Side-chain swaps in a minibinder against a BolA family regulator

A phenylalanine juts from a helix of the target, a BolA family transcriptional regulator from a Bdellovibrionales bacterium, with arginines, an isoleucine and several histidines nearby. A 64-residue minibinder covers this site with its first and third helices. All structures and changes in binding described here are computed, and none has been checked by measurement.

Target sequence: MSLEHRIKEKIQEHLQPEFFEIVNESSKHAHGSAESHFKILVVSKAFQGMNRIARQRLIFNLLGEEMQQGVHALAQKALTPEEWNTNNSEFKTPDCKGN

Starting binder: NRKIIKELRDFQSMKARFFGLGSKKFLRREEKIFKALENGEISADTALDKMDELFDEFADHPND

Structure prediction before any mutation:
Amino acid sequence: MSLEHRIKEKIQEHLQPEFFEIVNESSKHAHGSAESHFKILVVSKAFQGMNRIARQRLIFNLLGEEMQQGVHALAQKALTPEEWNTNNSEFKTPDCKGN
Amino acid sequence: NRKIIKELRDFQSMKARFFGLGSKKFLRREEKIFKALENGEISADTALDKMDELFDEFADHPND
Repeated sequence: MSLEHRIKEKIQEHLQPEFFEIVNESSKHAHGSAESHFKILVVSKAFQGMNRIARQRLIFNLLGEEMQQGVHALAQKALTPEEWNTNNSEFKTPDCKGN
Repeated sequence: NRKIIKELRDFQSMKARFFGLGSKKFLRREEKIFKALENGEISADTALDKMDELFDEFADHPND
């Protein structure tokens, strides 16, 4: 089972996101394996009441095994559904253009 | 503000221990970002972004 699949499974199991997206960015880096660099977007009610630092810490702790097995860069965007819907007016950010 | 700065320092310290990062070069780069934040030159969101870039750079070269 790939690290990408394991990350998806853990996020879905523990955070039950209303929206989740993962991109393997490992080919952009000269060093590291084929599954070393990921970018994720997680939209979940679990983030309610949490600042951005706390959300990143939660995800980092959740994925500790995957980080030990070769993932050493995880760029993450963690939003509540309310934040996602508020910022969802036509996906103005560059991160949303990839759809 | 001091609460957000402390939270960021604690999280970055945890990540540095996890990846085994602590060389003089890494620490100098990290402290430069914290000083900019403490001096009001950058926001906490910007500092977090810069820390993510720093960790990504050094995770490939943990002994640098």

Binder helix 1 lies against the target's Ile53, Arg57 and Phe60, while helix 3 runs from the target's Arg52 to its His72. Every swap is in the binder, and the residues it is said to touch are the target's. Each mutant is made from, and compared with, the incumbent, the best design so far.

Mutant 1. Aspartate 10 to alanine in helix 1 is paired with leucine 48 to glycine in helix 3. Asp10 only grazes Arg57, whereas Leu48 rests on Arg52 and Gln56. Predicted affinity is lower, and no reliable pose emerges. Glycine removes a packing side chain and may loosen the helix, though the alanine could also contribute.

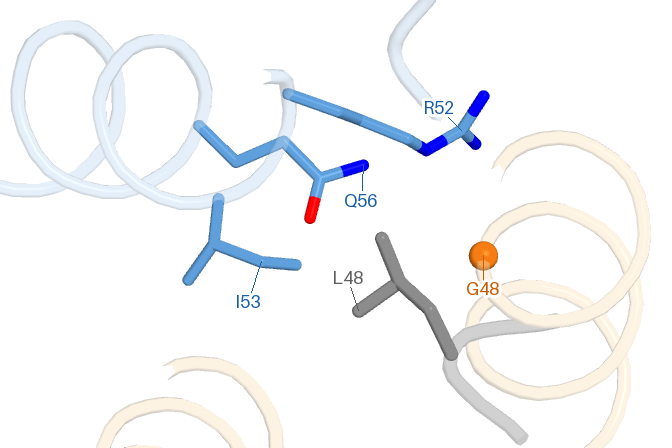
Leucine 48 to glycine near Arg52, Ile53 and Gln56, with the old side chain gray, the new residue orange and the target's residues blue. Throughout, dashed lines are the polar contacts of just the one model drawn; the text counts only contacts that most of the models share.

Mutant 2. Lysine 15 to glutamate alters a helix 1 residue lying on Phe60, and leucine 48 to phenylalanine alters the contact with Arg52 and Gln56. The mutant ranks far lower, with no dependable placement on the target. Glutamate may suit an aromatic face less well than lysine, or the new ring may be too bulky.

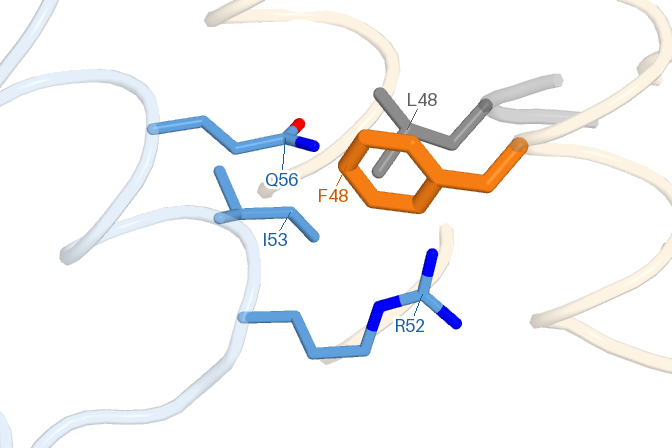
Leucine 48 to phenylalanine, with the target's Arg52, Ile53 and Gln56.

Mutant 3. The swaps are glutamate 7 to alanine and phenylalanine 19 to histidine, both in helix 1. Glu7 hydrogen-bonds to Asn51 and touches Ile53; Phe19 sits against Phe60, Met67 and His72. Predicted binding is sharply reduced, and the pose is uncertain. Losing the hydrogen bond or putting a polar ring on a greasy patch could each be responsible.

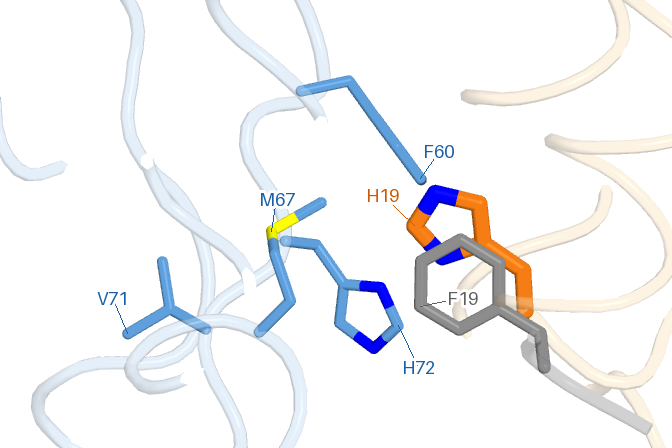
Phenylalanine 19 to histidine beside the target's Phe60, Met67, Val71 and His72.

Mutant 4. Two helix 3 acids change: aspartate 49 to glutamate and aspartate 60 to threonine. Asp49 forms a salt bridge with Arg52, and Asp60 hydrogen-bonds to His31 and His72. Predicted affinity is much lower, with no trustworthy pose. Glutamate keeps the charge but lengthens the reach, and threonine drops the carboxylate, so either polar contact may be upset.

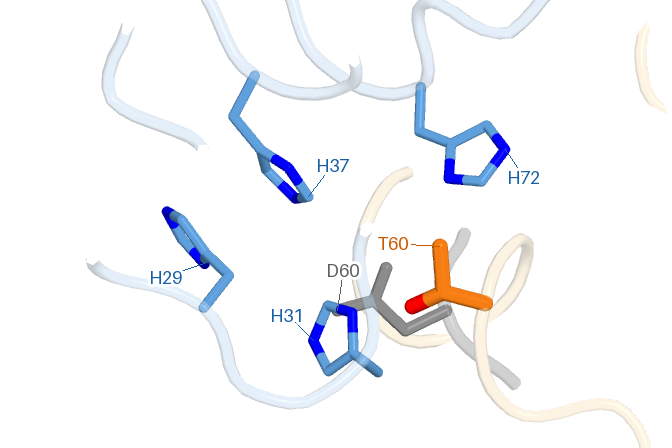
Aspartate 60 to threonine among the target's His29, His31, His37 and His72.

Mutant 5. The single swap is phenylalanine 18 to methionine, at a helix 1 position touching Phe60, Met67 and Gln68. Predicted binding is improved, and this becomes the incumbent. Met18 keeps Phe60 and Met67 but leaves Gln68. The contacts alone do not explain the gain; perhaps a flexible chain settles here more easily than a rigid ring.

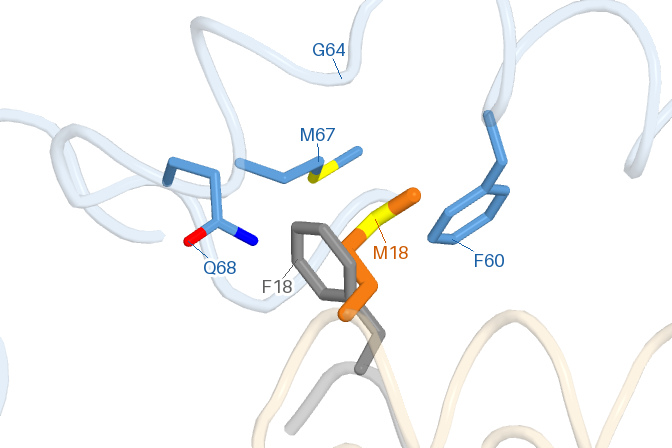
Phenylalanine 18 to methionine, with the target's Phe60, Gly64, Met67 and Gln68.

Mutant 6. Lysine 15 to phenylalanine accompanies leucine 48 to phenylalanine. In the incumbent, Lys15 lies on Phe60 and Leu48 meets Arg52, Ile53 and Gln56. The pair is expected to reduce affinity greatly, and the complex cannot be modelled with confidence. Phe48 is shared with mutant 2, which suggests crowding, but position 15 changes both times.

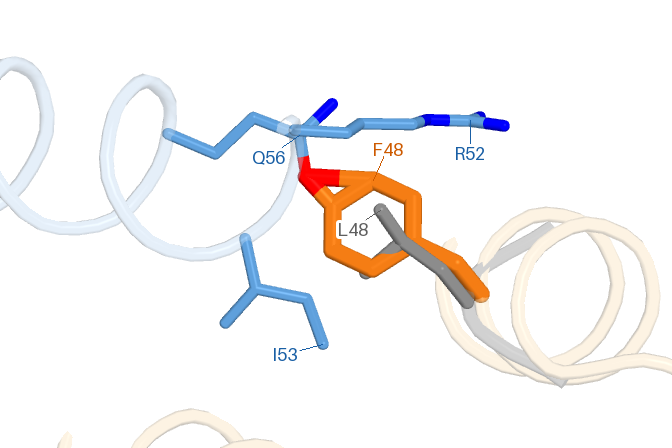
Leucine 48 to phenylalanine against the target's Arg52, Ile53 and Gln56.

Mutant 7. This combines aspartate 49 to glutamine, at the Arg52 salt bridge, with alanine 59 to glutamine in helix 3. Ala59 touches His72 and shares a backbone hydrogen bond with it. The mutant ranks lower. Gln49 makes no lasting contact, Gln59 keeps only the packing on His72, and the binder's Asp45 loses its backbone hydrogen bond to Arg52. A weaker hold on that arginine is a plausible cause.

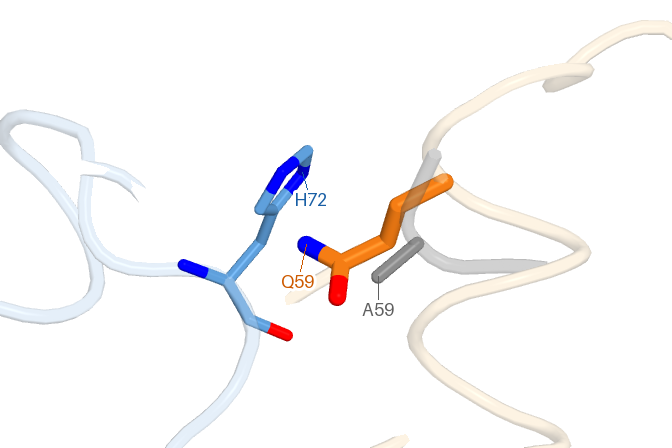
Alanine 59 to glutamine next to the target's His72.

Mutant 8. Isoleucine 4 to phenylalanine changes a helix 1 contact with Ile53, and alanine 59 to threonine changes the residue against His72. Predicted affinity is far lower. Phe4 still meets Ile53, but Thr59 merely brushes His37, His72 and Ala73. The binder's Met14 also leaves Arg57 and its Leu48 leaves Gln56, suggesting that added bulk at either site shifts the whole binder.

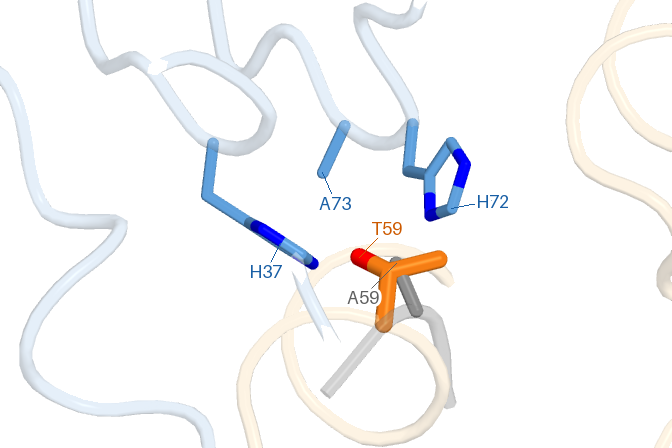
Alanine 59 to threonine near the target's His37, His72 and Ala73, with the old binder laid onto the new pose.

Mutant 9. Isoleucine 4 to valine comes with phenylalanine 11 to tryptophan. Ile4 touches Ile53, and Phe11, in the middle of helix 1, nestles among Ile53, Gln56, Arg57 and Phe60. Predicted binding is reduced. Trp11 keeps all four partners and adds a hydrogen bond to Gln56, while Val4 scarcely reaches Ile53. The shorter valine or an oversized ring may outweigh the new bond.

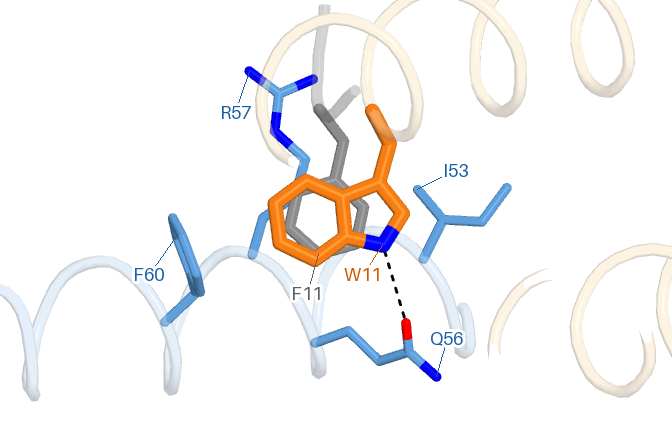
Phenylalanine 11 to tryptophan, with the target's Ile53, Gln56, Arg57 and Phe60.

Mutant 10. Phenylalanine 11 to methionine changes the same four-way contact on its own. The swap is expected to reduce affinity. Met11 holds Ile53, Gln56 and Arg57 but misses Phe60, so the site seems to prefer a ring broad enough to span all four.

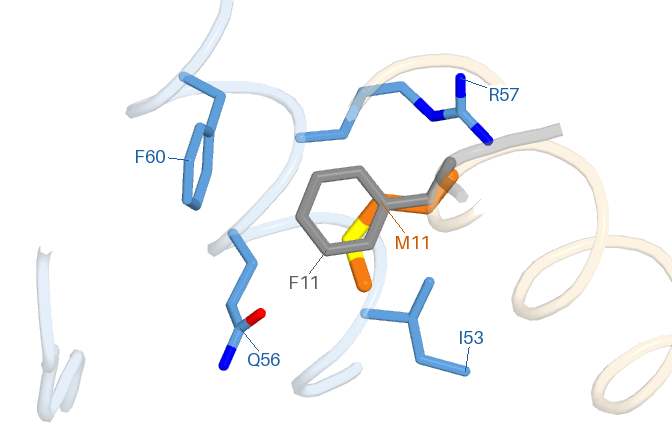
Phenylalanine 11 to methionine amid the target's Ile53, Gln56, Arg57 and Phe60.

Mutant 11. Leucine 48 to aspartate puts an acid where the leucine meets Arg52, Ile53 and Gln56. Predicted affinity is lower. Asp48 gains a salt bridge to Arg52 and a hydrogen bond to Gln56, but gives up Ile53. Elsewhere, the binder's Met18 leaves Phe60 and its Asp45 loses the backbone bond to Arg52. The new polar bonds apparently do not repay the lost nonpolar packing.

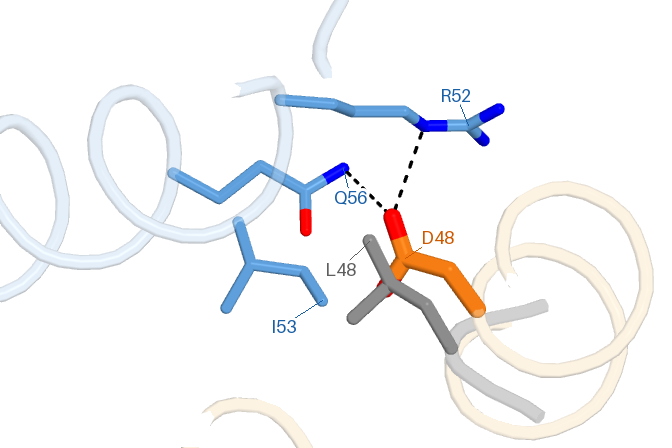
Leucine 48 to aspartate, with the target's Arg52, Ile53 and Gln56.

Mutant 12. Leucine 48 to asparagine places a neutral amide against the same three residues. This mutant ranks lower. Asn48 touches Ile53 and hydrogen-bonds to Gln56, but leaves Arg52. The binder's Glu7 picks up Ala54, while its Asp45 again loses the backbone bond. Polarity, charged or not, seems a poor substitute for leucine's hydrocarbon.

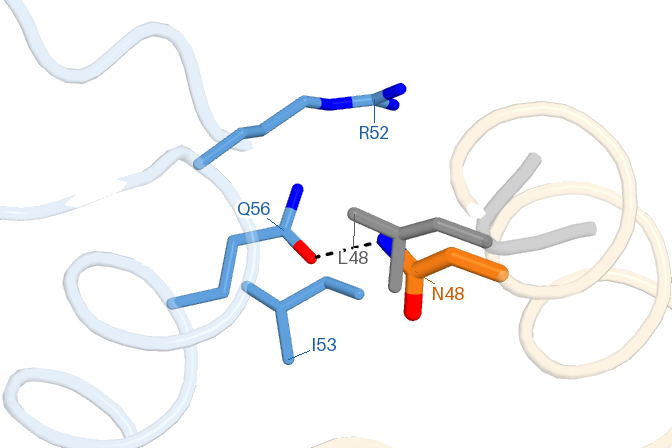
Leucine 48 to asparagine beside the target's Arg52, Ile53 and Gln56.

Mutant 13. The swaps are aspartate 49 to valine and aspartate 56 to serine, both in helix 3. Asp49 pairs with Arg52, while Asp56 only skims His29, His37 and Ala73. Predicted binding is reduced. Val49 finds no stable partner, Ser56 stays marginal, and the binder's Asp45 loses its backbone bond to Arg52. The missing salt bridge is the likelier cause.

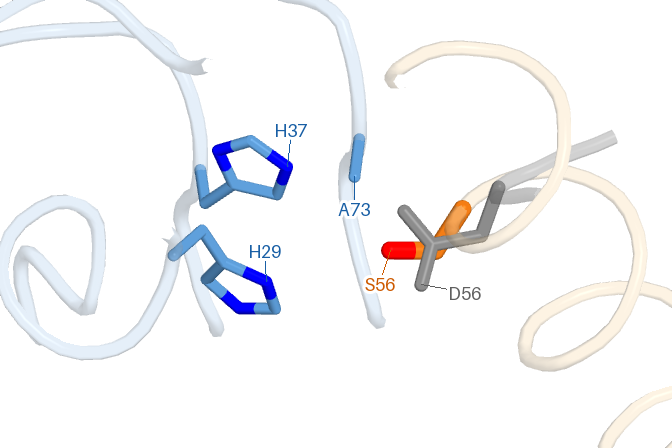
Aspartate 56 to serine near the target's His29, His37 and Ala73.

Mutant 14. Methionine 14 to glutamine in helix 1 joins aspartate 52 to asparagine in helix 3. Met14 leans on Arg57, and Asp52 hardly reaches Gln56. Predicted affinity is higher, and the incumbent takes both swaps. Gln14 hydrogen-bonds to Arg57 and Asn61 while lying on Phe60, and Asn52 hydrogen-bonds to Gln56. Amides both donate and accept hydrogen bonds, which probably suits these polar partners, but the two effects cannot be separated.

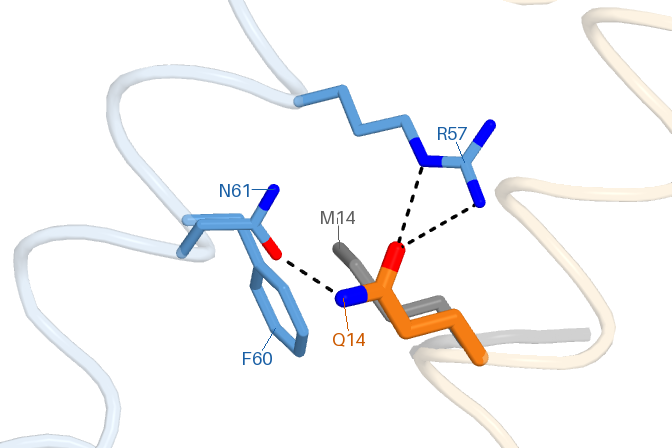
Methionine 14 to glutamine, with the target's Arg57, Phe60 and Asn61.

Mutant 15. Aspartate 49 to glycine is combined with aspartate 60 to asparagine. In the incumbent, Asp49 bridges to Arg52 and Asp60 hydrogen-bonds to His37 and His72. The combination is expected to reduce affinity. Neither new residue stays in contact with the target. Asparagine nearly matches aspartate in shape, so the histidines may prefer the charge, though the lost salt bridge could account for the result.

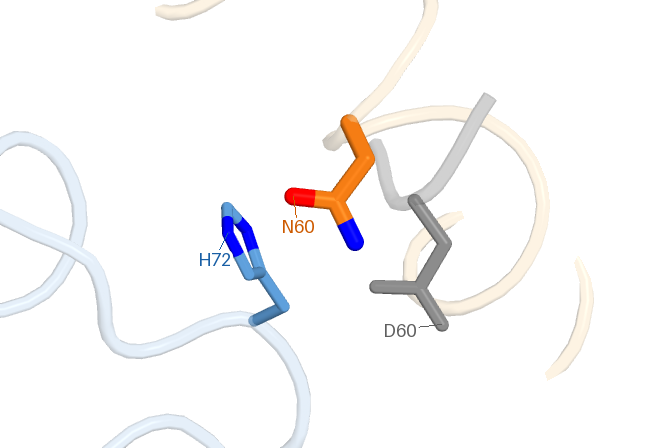
Aspartate 60 to asparagine by the target's His72, with the old binder laid onto the new pose.

Mutant 16. Phenylalanine 11 to serine puts a small hydroxyl side chain where the ring meets Ile53, Gln56, Arg57 and Phe60. Predicted binding is greatly reduced. Ser11 just grazes Ile53 and Arg57, and three other binder residues lose contacts: Gln14 with Phe60, Phe19 with His72 and Leu48 with Gln56. The ring appears to seat both helices.

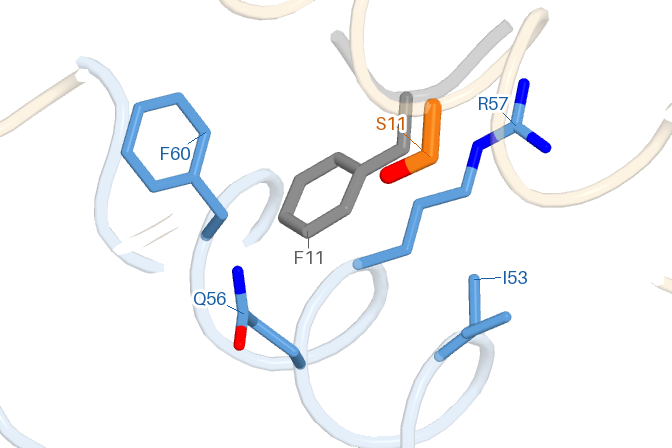
Phenylalanine 11 to serine, with the target's Ile53, Gln56, Arg57 and Phe60.

Mutant 17. Lysine 15 to arginine and alanine 59 to arginine change the residues resting on Phe60 and His72, respectively. The mutant ranks higher and becomes the incumbent, with both swaps kept. Arg15 stays on Phe60, while Arg59 lies along His72 and hydrogen-bonds to the backbone of Met67 and Val71. Among other binder residues, Phe55 gains Met67, Met18 loses it, and Phe19 trades His72 for Gln68. Arginine's reach to the backbone carbonyls is a likely benefit, although Arg15 may share the credit.

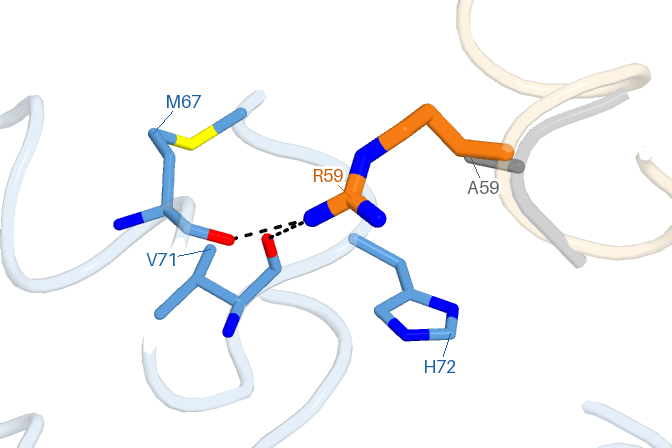
Alanine 59 to arginine beside the target's Met67, Val71 and His72.

Mutant 17 is the best design overall, carrying Gln14, Arg15, Met18, Asn52 and Arg59. Its predicted affinity is far higher than that of the starting binder, and its interface is modelled with confidence.

Final binder: NRKIIKELRDFQSQRARMFGLGSKKFLRREEKIFKALENGEISADTALDKMNELFDEFRDHPND

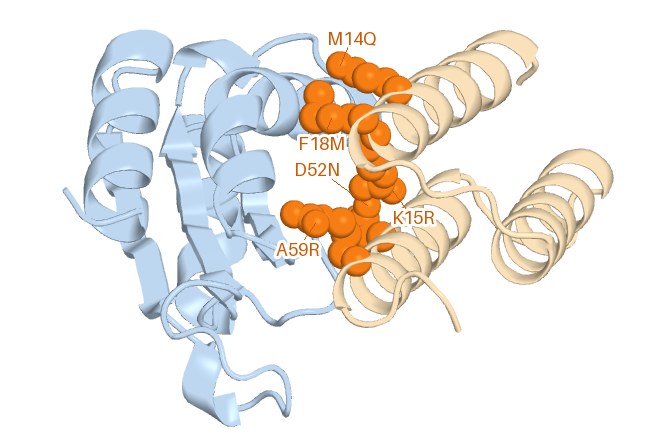
The whole final complex, with the target pale blue, the binder pale orange and the side chains that differ from the start as orange spheres.

Against this target, the predictions favor a nonpolar center with a polar rim. Single swaps support phenylalanine at binder position 11, spanning the target's Ile53 to Phe60; leucine at 48, against its Arg52, Ile53 and Gln56; and flexible methionine at 18, beside its Phe60. The binder's Ile4, Leu8, Phe19 and Phe55 extend this packing.

At the rim, where the evidence comes from paired swaps, the predictions favor aspartate at binder position 49 for the target's Arg52 and at 60 for its histidines. They also favor amides at 14 and 52 for the target's Arg57, Asn61 and Gln56, and arginines at 15 and 59 for its Phe60 and the loop around His72. They argue against shrinking binder position 11, making 48 polar or removing the acid at 49, and less certainly against glycine or a ring at 48. New hydrogen bonds appear to help when they add to the nonpolar packing, and to fall short when they replace it.